Client: The target is the molybdopterin synthase sulfur carrier subunit from Actinomycetes: MIAVRYFAGAREAAGTPGEQLEGPTSVAALRAALTDAHPGLATVLPRCTLLVAGSRTTDDAAPVPDGVTVDVLPPFAGG

The starting minibinder is: SAEKLRRVRRKVLKKFKLSKKERRFVLNMFKLLIKTYEEALESEPPSKAMNIIIKTVEDEADKYFDKIIKFVHNELVKLGKQ

Here is the predicted structure of the unmutated complex.
């Protein structure tokens, strides 16, 4: 299982502090699955930083191994 | 507690002559950092919670090359070493 944790505006948009999904997967597939599960994420999630096991992702093709935690961090508000 | 983050916010507000737009950005940035830190503390010790917000600031610092964001990053790294 992959543990997903949502923070700040991403938590509000998801309506939950977190969830678990089957792994392994990719960052791209994970973003799609989270949006399917939580339609409220549709506008914010493309702008979020994902930390995979504490490391920033730079590539949506990057792997997300089974057993890791993914942190979903919304962007700073532009101003 | 997030008091150390509020101290960094005060340092930024004192150090830089901020336009109205820049001040709003700084205030919104710290609102996000404080909320993220408090939520991370629900399941992480303070050092790991600080590291999560350091990673958030690193992402923004890489994009903007902004002296204010870099100053904030440096201050958070110092807090993470305590």
């Amino acid at each position: 299982m992959i543990a997903v944790r949502y923070f700040a505006g991403a938590r509000e948009a998801a309506g939950t502090p977190g969830e678990q999904l089957e792994g392994p997967t990719s960052v791209a597939a994970l973003r799609a699955a989270l949006t399917d599960a939580h339609p409220g994420l549709a506008t914010v999630l493309p702008r979020c930083t994902l930390l995979v096991a504490g490391s920033r992702t730079t590539d949506d093709a990057a792997p997300v191994p089974d057993g890791v935690t993914v942190d979903v961090l919304p962007p700073f508000a532009g101003g | 507690s997030a008091e150390k983050l509020r101290r960094v916010r005060r340092k930024v507000l004192k150090k830089f002559k901020l336009s109205k737009k820049e001040r709003r950005f700084v205030l919104n940035m710290f609102k996000l950092l404080i909320k993220t830190y408090e939520e991370a503390l629900e399941s992480e010790p303070p050092s790991k919670a600080m590291n999560i917000i350091i990673k958030t600031v690193e992402d923004e610092a890489d994009k903007y090359f902004d002296k204010i964001i870099k100053f904030v990053h440096n201050e958070l790294v110092k807090l993470g070493k305590q």

How does it sit?

Consultant: Its second and third helices surround target Phe76 with side chains including Met29, Leu32 and Val57. Binder Glu42, Glu44 and Asp59 form salt bridges with target Arg11, Arg5 and Arg56, respectively. All structures and binding changes here are computed, not measured.

Client: Each candidate builds on the best design so far. Does Leu32Pro bind more tightly or more loosely?

Consultant: Neither; predicted binding is similar, so leucine stays. Proline can strain a helix, but here it still touches target Phe76.

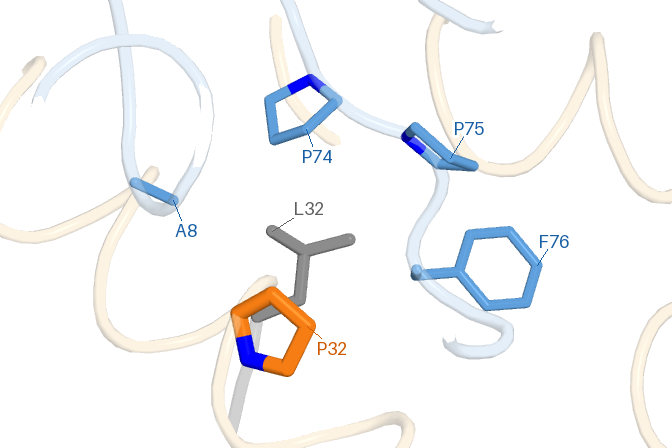
Leu32Pro near target Phe76, with the old side chain gray, the new one orange and target residues blue. These views use one predicted model apiece and draw its polar contacts as dashes; the text counts only contacts that most of the models share.

Client: Thr56Ala/Asp62Glu: gain, loss, or wash?

Consultant: A predicted wash, so neither is kept. Ala56 touches target Leu73 and Phe76, and Glu62 preserves the salt bridge to target Arg56. The threonine hydroxyl seems dispensable.

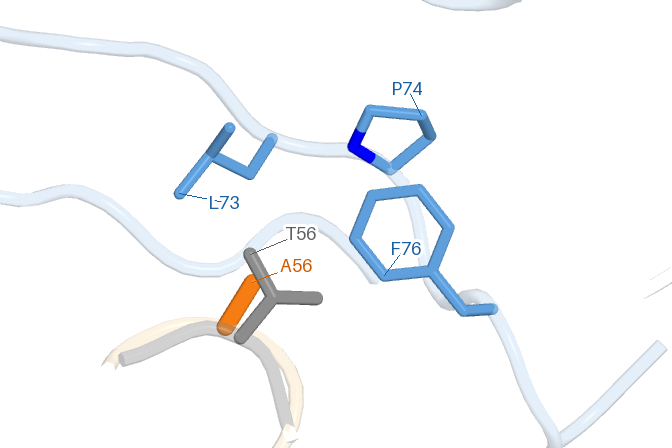
Thr56Ala with target Leu73, Pro74 and Phe76.

Client: Would you expect Lys35Arg/Glu60Gln to loosen the hold?

Consultant: No, it tightens the predicted hold and becomes the best design so far. Arg35 adds a salt bridge to target Glu12 and a hydrogen bond to the target's Ala8 backbone. Where Glu60 only rests against target Phe76, Gln60 also hydrogen-bonds to its backbone and to target Thr49. Either substitution could be responsible.

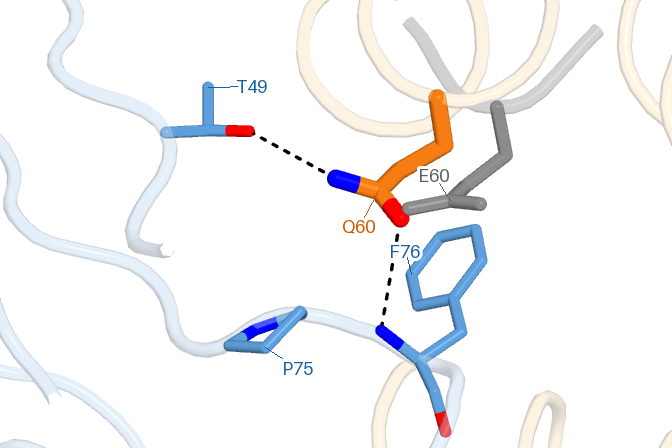
Glu60Gln with target Thr49, Pro75 and Phe76.

Client: Pick the word for Glu39Tyr/Thr56Val: stronger or weaker?

Consultant: Far weaker in the prediction, so it is dropped. Tyr39 lacks glutamate's salt bridge to target Arg11 and hydrogen bond to the target's Ala8 backbone. Val56 retains threonine's packing, which casts suspicion on Tyr39.

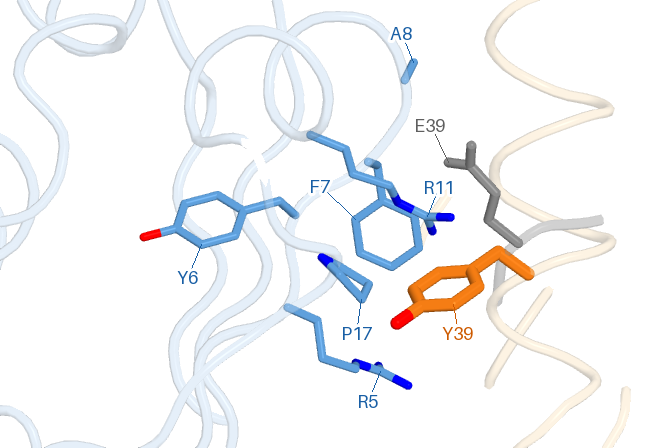
Glu39Tyr with target Arg5, Phe7, Ala8 and Arg11.

Client: Does Ala40Phe/Gln60Val bind more tightly or more loosely?

Consultant: Far more loosely, as modelled, and it is discarded. No reliable placement emerges, so explanations are guesses: phenylalanine may crowd target Phe7, where alanine fits, and valine cannot make glutamine's side-chain hydrogen bonds.

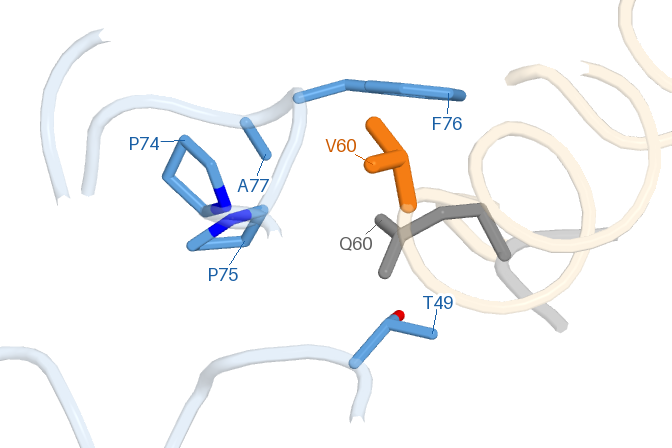
Gln60Val laid onto the earlier design's pose, near target Thr49 and Phe76.

Client: Quick check on Thr36Phe/Ile52Tyr: gain, loss, or wash?

Consultant: A large predicted loss, so neither stays. Phe36 keeps target Phe7 and Leu73 and reaches Ala8 and Pro74, while Tyr52 trades packing against target Leu73 for a hydrogen bond to target Arg5. Binder Gln60 loses its bond to the target's Phe76 backbone, perhaps because the added bulk shifts the fit.

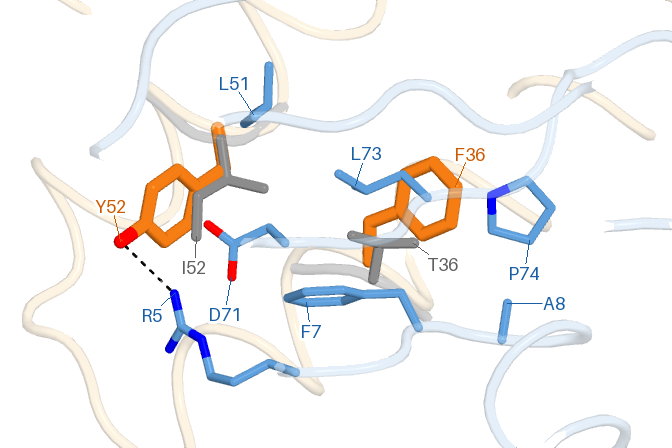
Thr36Phe/Ile52Tyr with target Arg5, Phe7, Leu73 and Pro74.

Client: Would Thr56Tyr/Val57Ile loosen the hold?

Consultant: No, the modelled hold tightens, making this the best design so far. Tyr56, on the third helix, keeps target Leu73 and Phe76, reaches target Thr49 and Pro74, and hydrogen-bonds to that proline's backbone. Ile57 touches target Phe76 as valine does. Tyrosine looks the likelier contributor, though it is not tested alone.

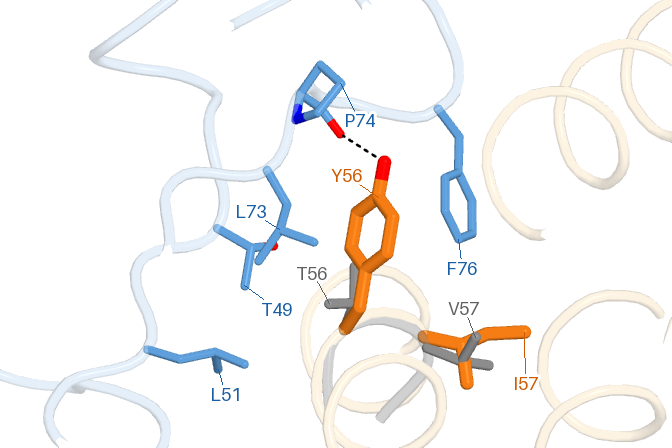
Thr56Tyr/Val57Ile with target Thr49, Leu73, Pro74 and Phe76.

Client: Lys55His/Tyr64Gln: stronger or weaker?

Consultant: Neither; predicted binding is about equal, and the pair is left behind. His55 lies against target Leu51 as lysine does. Gln64 gives up tyrosine's contacts with target Phe76 and Ala77, suggesting that this loop position contributes little.

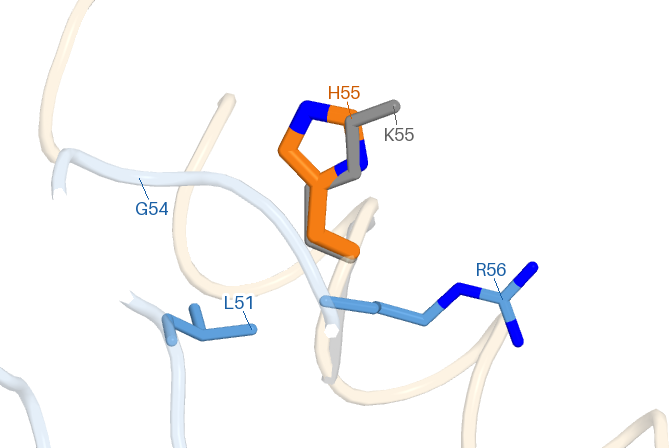
Lys55His with target Leu51, Gly54 and Arg56.

Client: Is Arg35Lys/His73Gln tighter or looser?

Consultant: It is expected to bind about as well, so nothing changes. Lys35 touches target Ala8 without arginine's salt bridge to target Glu12, so that bridge seems optional. Binder position 73 makes no lasting target contact either way.

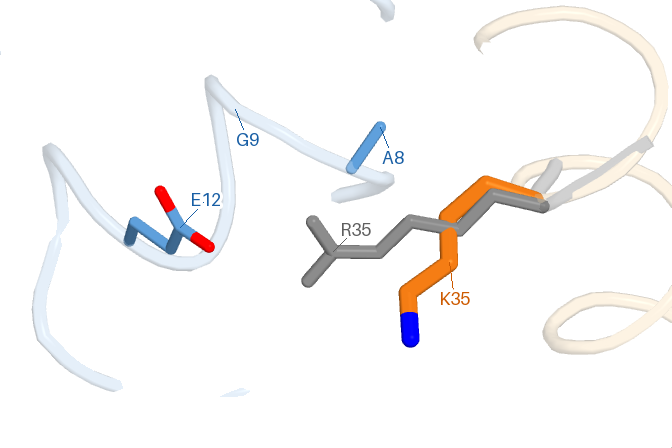
Arg35Lys with target Ala8, Gly9 and Glu12.

Client: Gain, loss, or wash for Tyr56Ile/Ile69Trp?

Consultant: A large computed loss, and it is dropped. Ile56 keeps target Leu73 and Phe76 but loses Thr49 and Pro74, including the backbone hydrogen bond. Binder position 69 stays off the interface, though tryptophan there might disturb the fold.

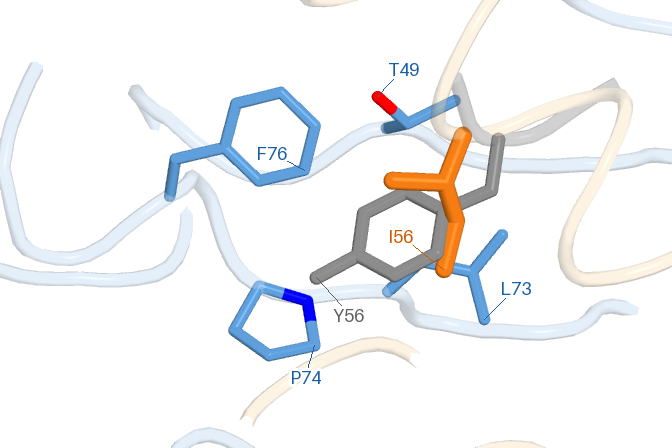
Tyr56Ile with target Thr49, Leu73, Pro74 and Phe76.

Client: Would you expect Ile57Trp/Asp59Gln to loosen the hold?

Consultant: Yes, the predicted hold loosens greatly, so neither is kept. Gln59 still hydrogen-bonds to target Thr49 but, being neutral, forfeits the salt bridge to target Arg56. Trp57 still meets target Phe76, though it may crowd its neighbors.

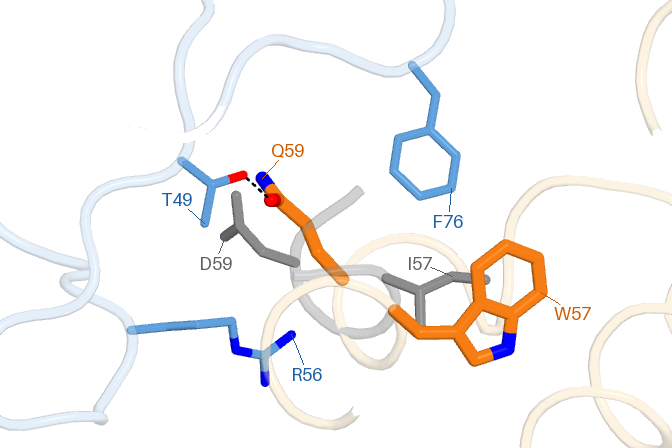
Ile57Trp/Asp59Gln with target Thr49, Arg56 and Phe76.

Client: Stronger or weaker with Phe25Tyr?

Consultant: About equal in the prediction, so it is not adopted here. The ring exchanges contact with target Phe76 for target Ala77, apparently an even trade.

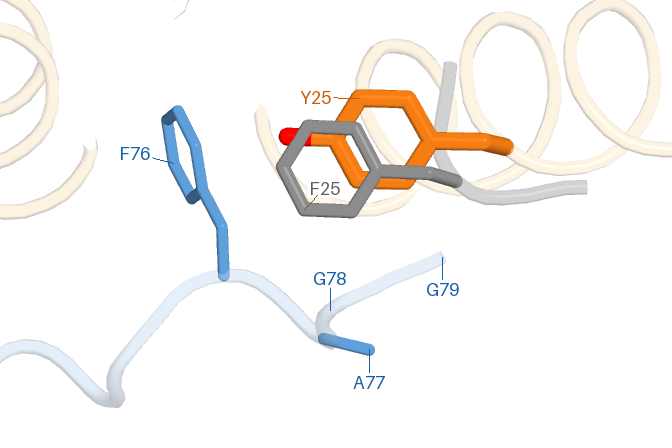
Phe25Tyr with target Phe76, Ala77, Gly78 and Gly79.

Client: Does Glu39Arg/Glu44Pro bind more tightly or more loosely?

Consultant: Far more loosely, by prediction, and it is discarded. Its placement is too uncertain to read contacts. It removes acidic partners of target Arg11 and Arg5, and the new arginine could repel Arg11.

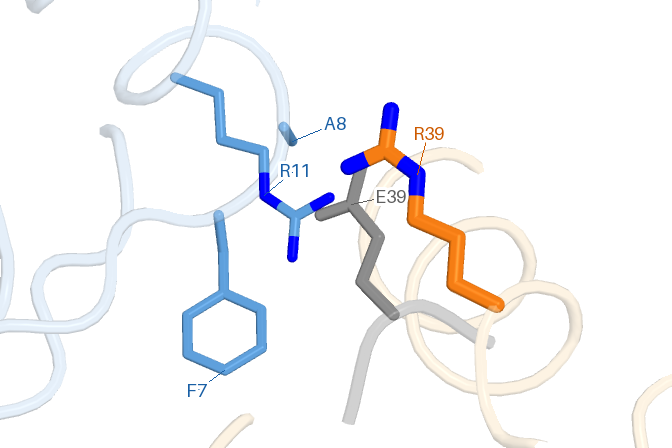
Glu39Arg laid onto the earlier design's pose, near target Phe7, Ala8 and Arg11.

Client: Glu39Asp/Tyr56Val: gain, loss, or wash?

Consultant: A predicted loss, so it is set aside. The shorter Asp39 retains glutamate's contacts, including the bridge to target Arg11. Val56 loses target Thr49 and Pro74, making the missing tyrosine the more visible explanation.

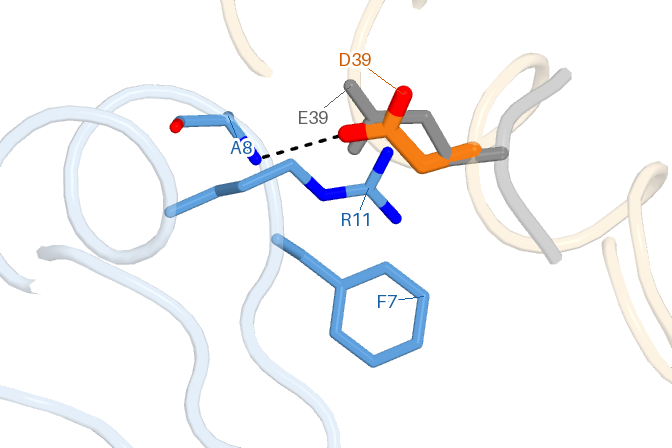
Glu39Asp with target Phe7, Ala8 and Arg11.

Client: Would Ser43Glu/Lys63Asn loosen the hold?

Consultant: No, the computed hold tightens, and this becomes the best design so far. Glu43 replaces serine's hydrogen bond to target Arg5 with a salt bridge, while Asn63 drops lysine's bond to the target's Arg47 backbone. The new charge pair plausibly helps, but the two effects are not separated.

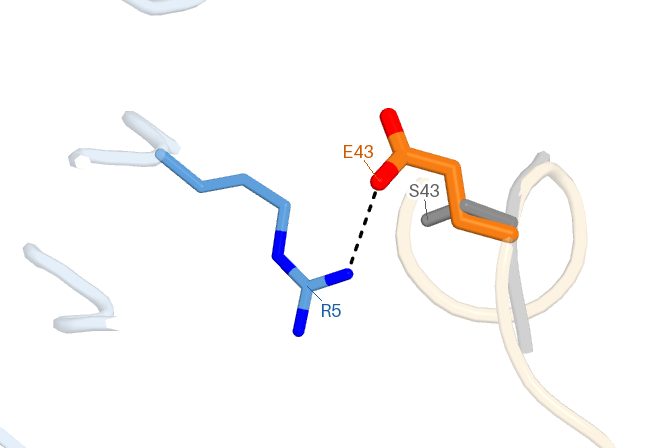
Ser43Glu with target Arg5.

Client: Which word fits Arg35Tyr, stronger or weaker?

Consultant: Weaker, as modelled, so arginine stays. Tyrosine touches target Ala8 but loses the bond to its backbone and the bridge to target Glu12. Since lysine is tolerated without that bridge, positive charge or flexibility may matter more than the specific pairing.

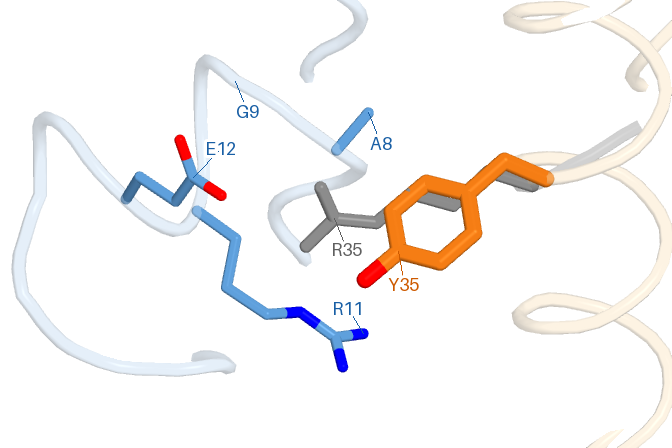
Arg35Tyr with target Ala8, Arg11 and Glu12.

Client: On the present design, does Phe25Tyr bind more tightly or more loosely?

Consultant: More tightly in the prediction, making it the best design so far. Both rings touch target Phe76, so the contacts do not explain the gain. Its earlier neutral result suggests that the surrounding sequence matters.

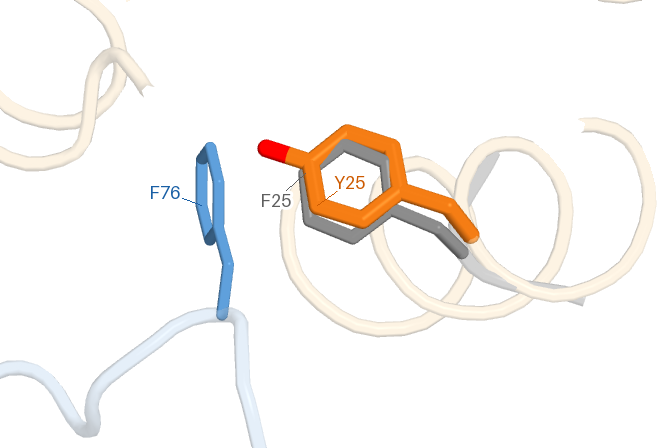
Phe25Tyr with target Phe76.

Client: Quick check on Gln60Thr: gain, loss, or wash?

Consultant: A predicted loss, so glutamine stays. Threonine still touches target Phe76 but seems too short to hydrogen-bond to target Thr49 and the backbones of target Arg47 and Phe76.

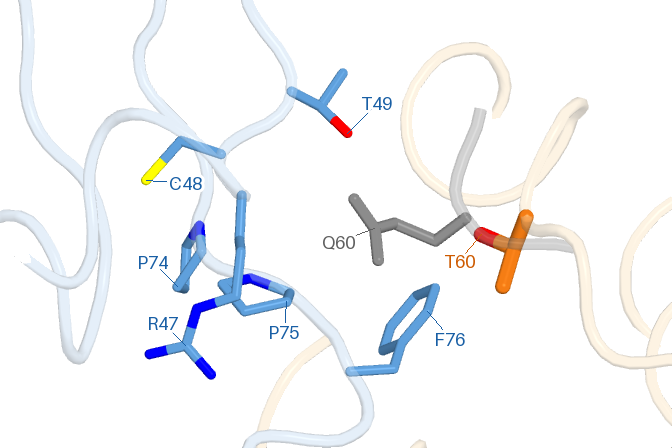
Gln60Thr with target Arg47, Thr49, Pro75 and Phe76.

Client: Would you expect Glu39Gln/Gln60Glu to loosen the hold?

Consultant: Yes, the modelled hold loosens, and neither is kept. Gln39 keeps its bond to the target's Ala8 backbone but loses the bridge to target Arg11. Glu60 gains a bridge to target Arg56 but sheds glutamine's hydrogen bonds, probably because a carboxylate cannot donate to backbone carbonyls.

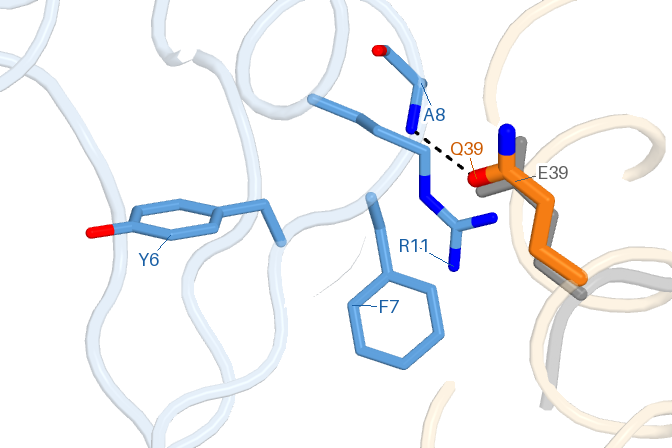
Glu39Gln with target Phe7, Ala8 and Arg11.

Client: Which design is best overall?

Consultant: The one carrying Phe25Tyr/Lys35Arg/Ser43Glu/Thr56Tyr/Val57Ile/Glu60Gln/Lys63Asn. It has a confidently modelled interface and is predicted to bind far better than the start: SAEKLRRVRRKVLKKFKLSKKERRYVLNMFKLLIRTYEEALEEEPPSKAMNIIIKYIEDQADNYFDKIIKFVHNELVKLGKQ

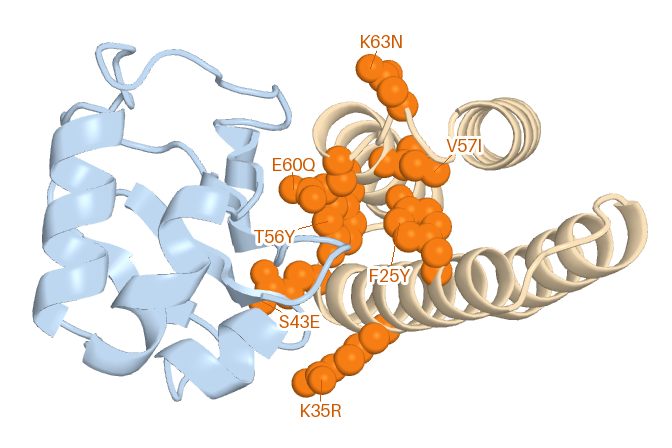
The final complex, with the target pale blue, the binder pale orange and side chains that differ from the start as orange spheres.

Client: What does this target want from a binder?

Consultant: The predictions favor a largely hydrophobic cradle for target Phe76, formed by binder Tyr25, Met29, Leu32, Leu33 and Ile57. Beside it, they favor side chains that reach the target's backbone and hydrogen-bond to it: tyrosine at 56 and glutamine at 60. They also favor acids facing the target's arginines, with binder Glu39 at Arg11, Glu43 and Glu44 at Arg5, and Asp59 at Arg56, plus arginine or lysine at binder position 35.

They disfavor threonine at 60 and tyrosine at 35. On the less direct evidence of paired substitutions, they also argue against removing the acids at 39, 44 or 59, replacing Tyr56 with a small branched residue, or putting bulky aromatics at 36, 40, 52 or 57.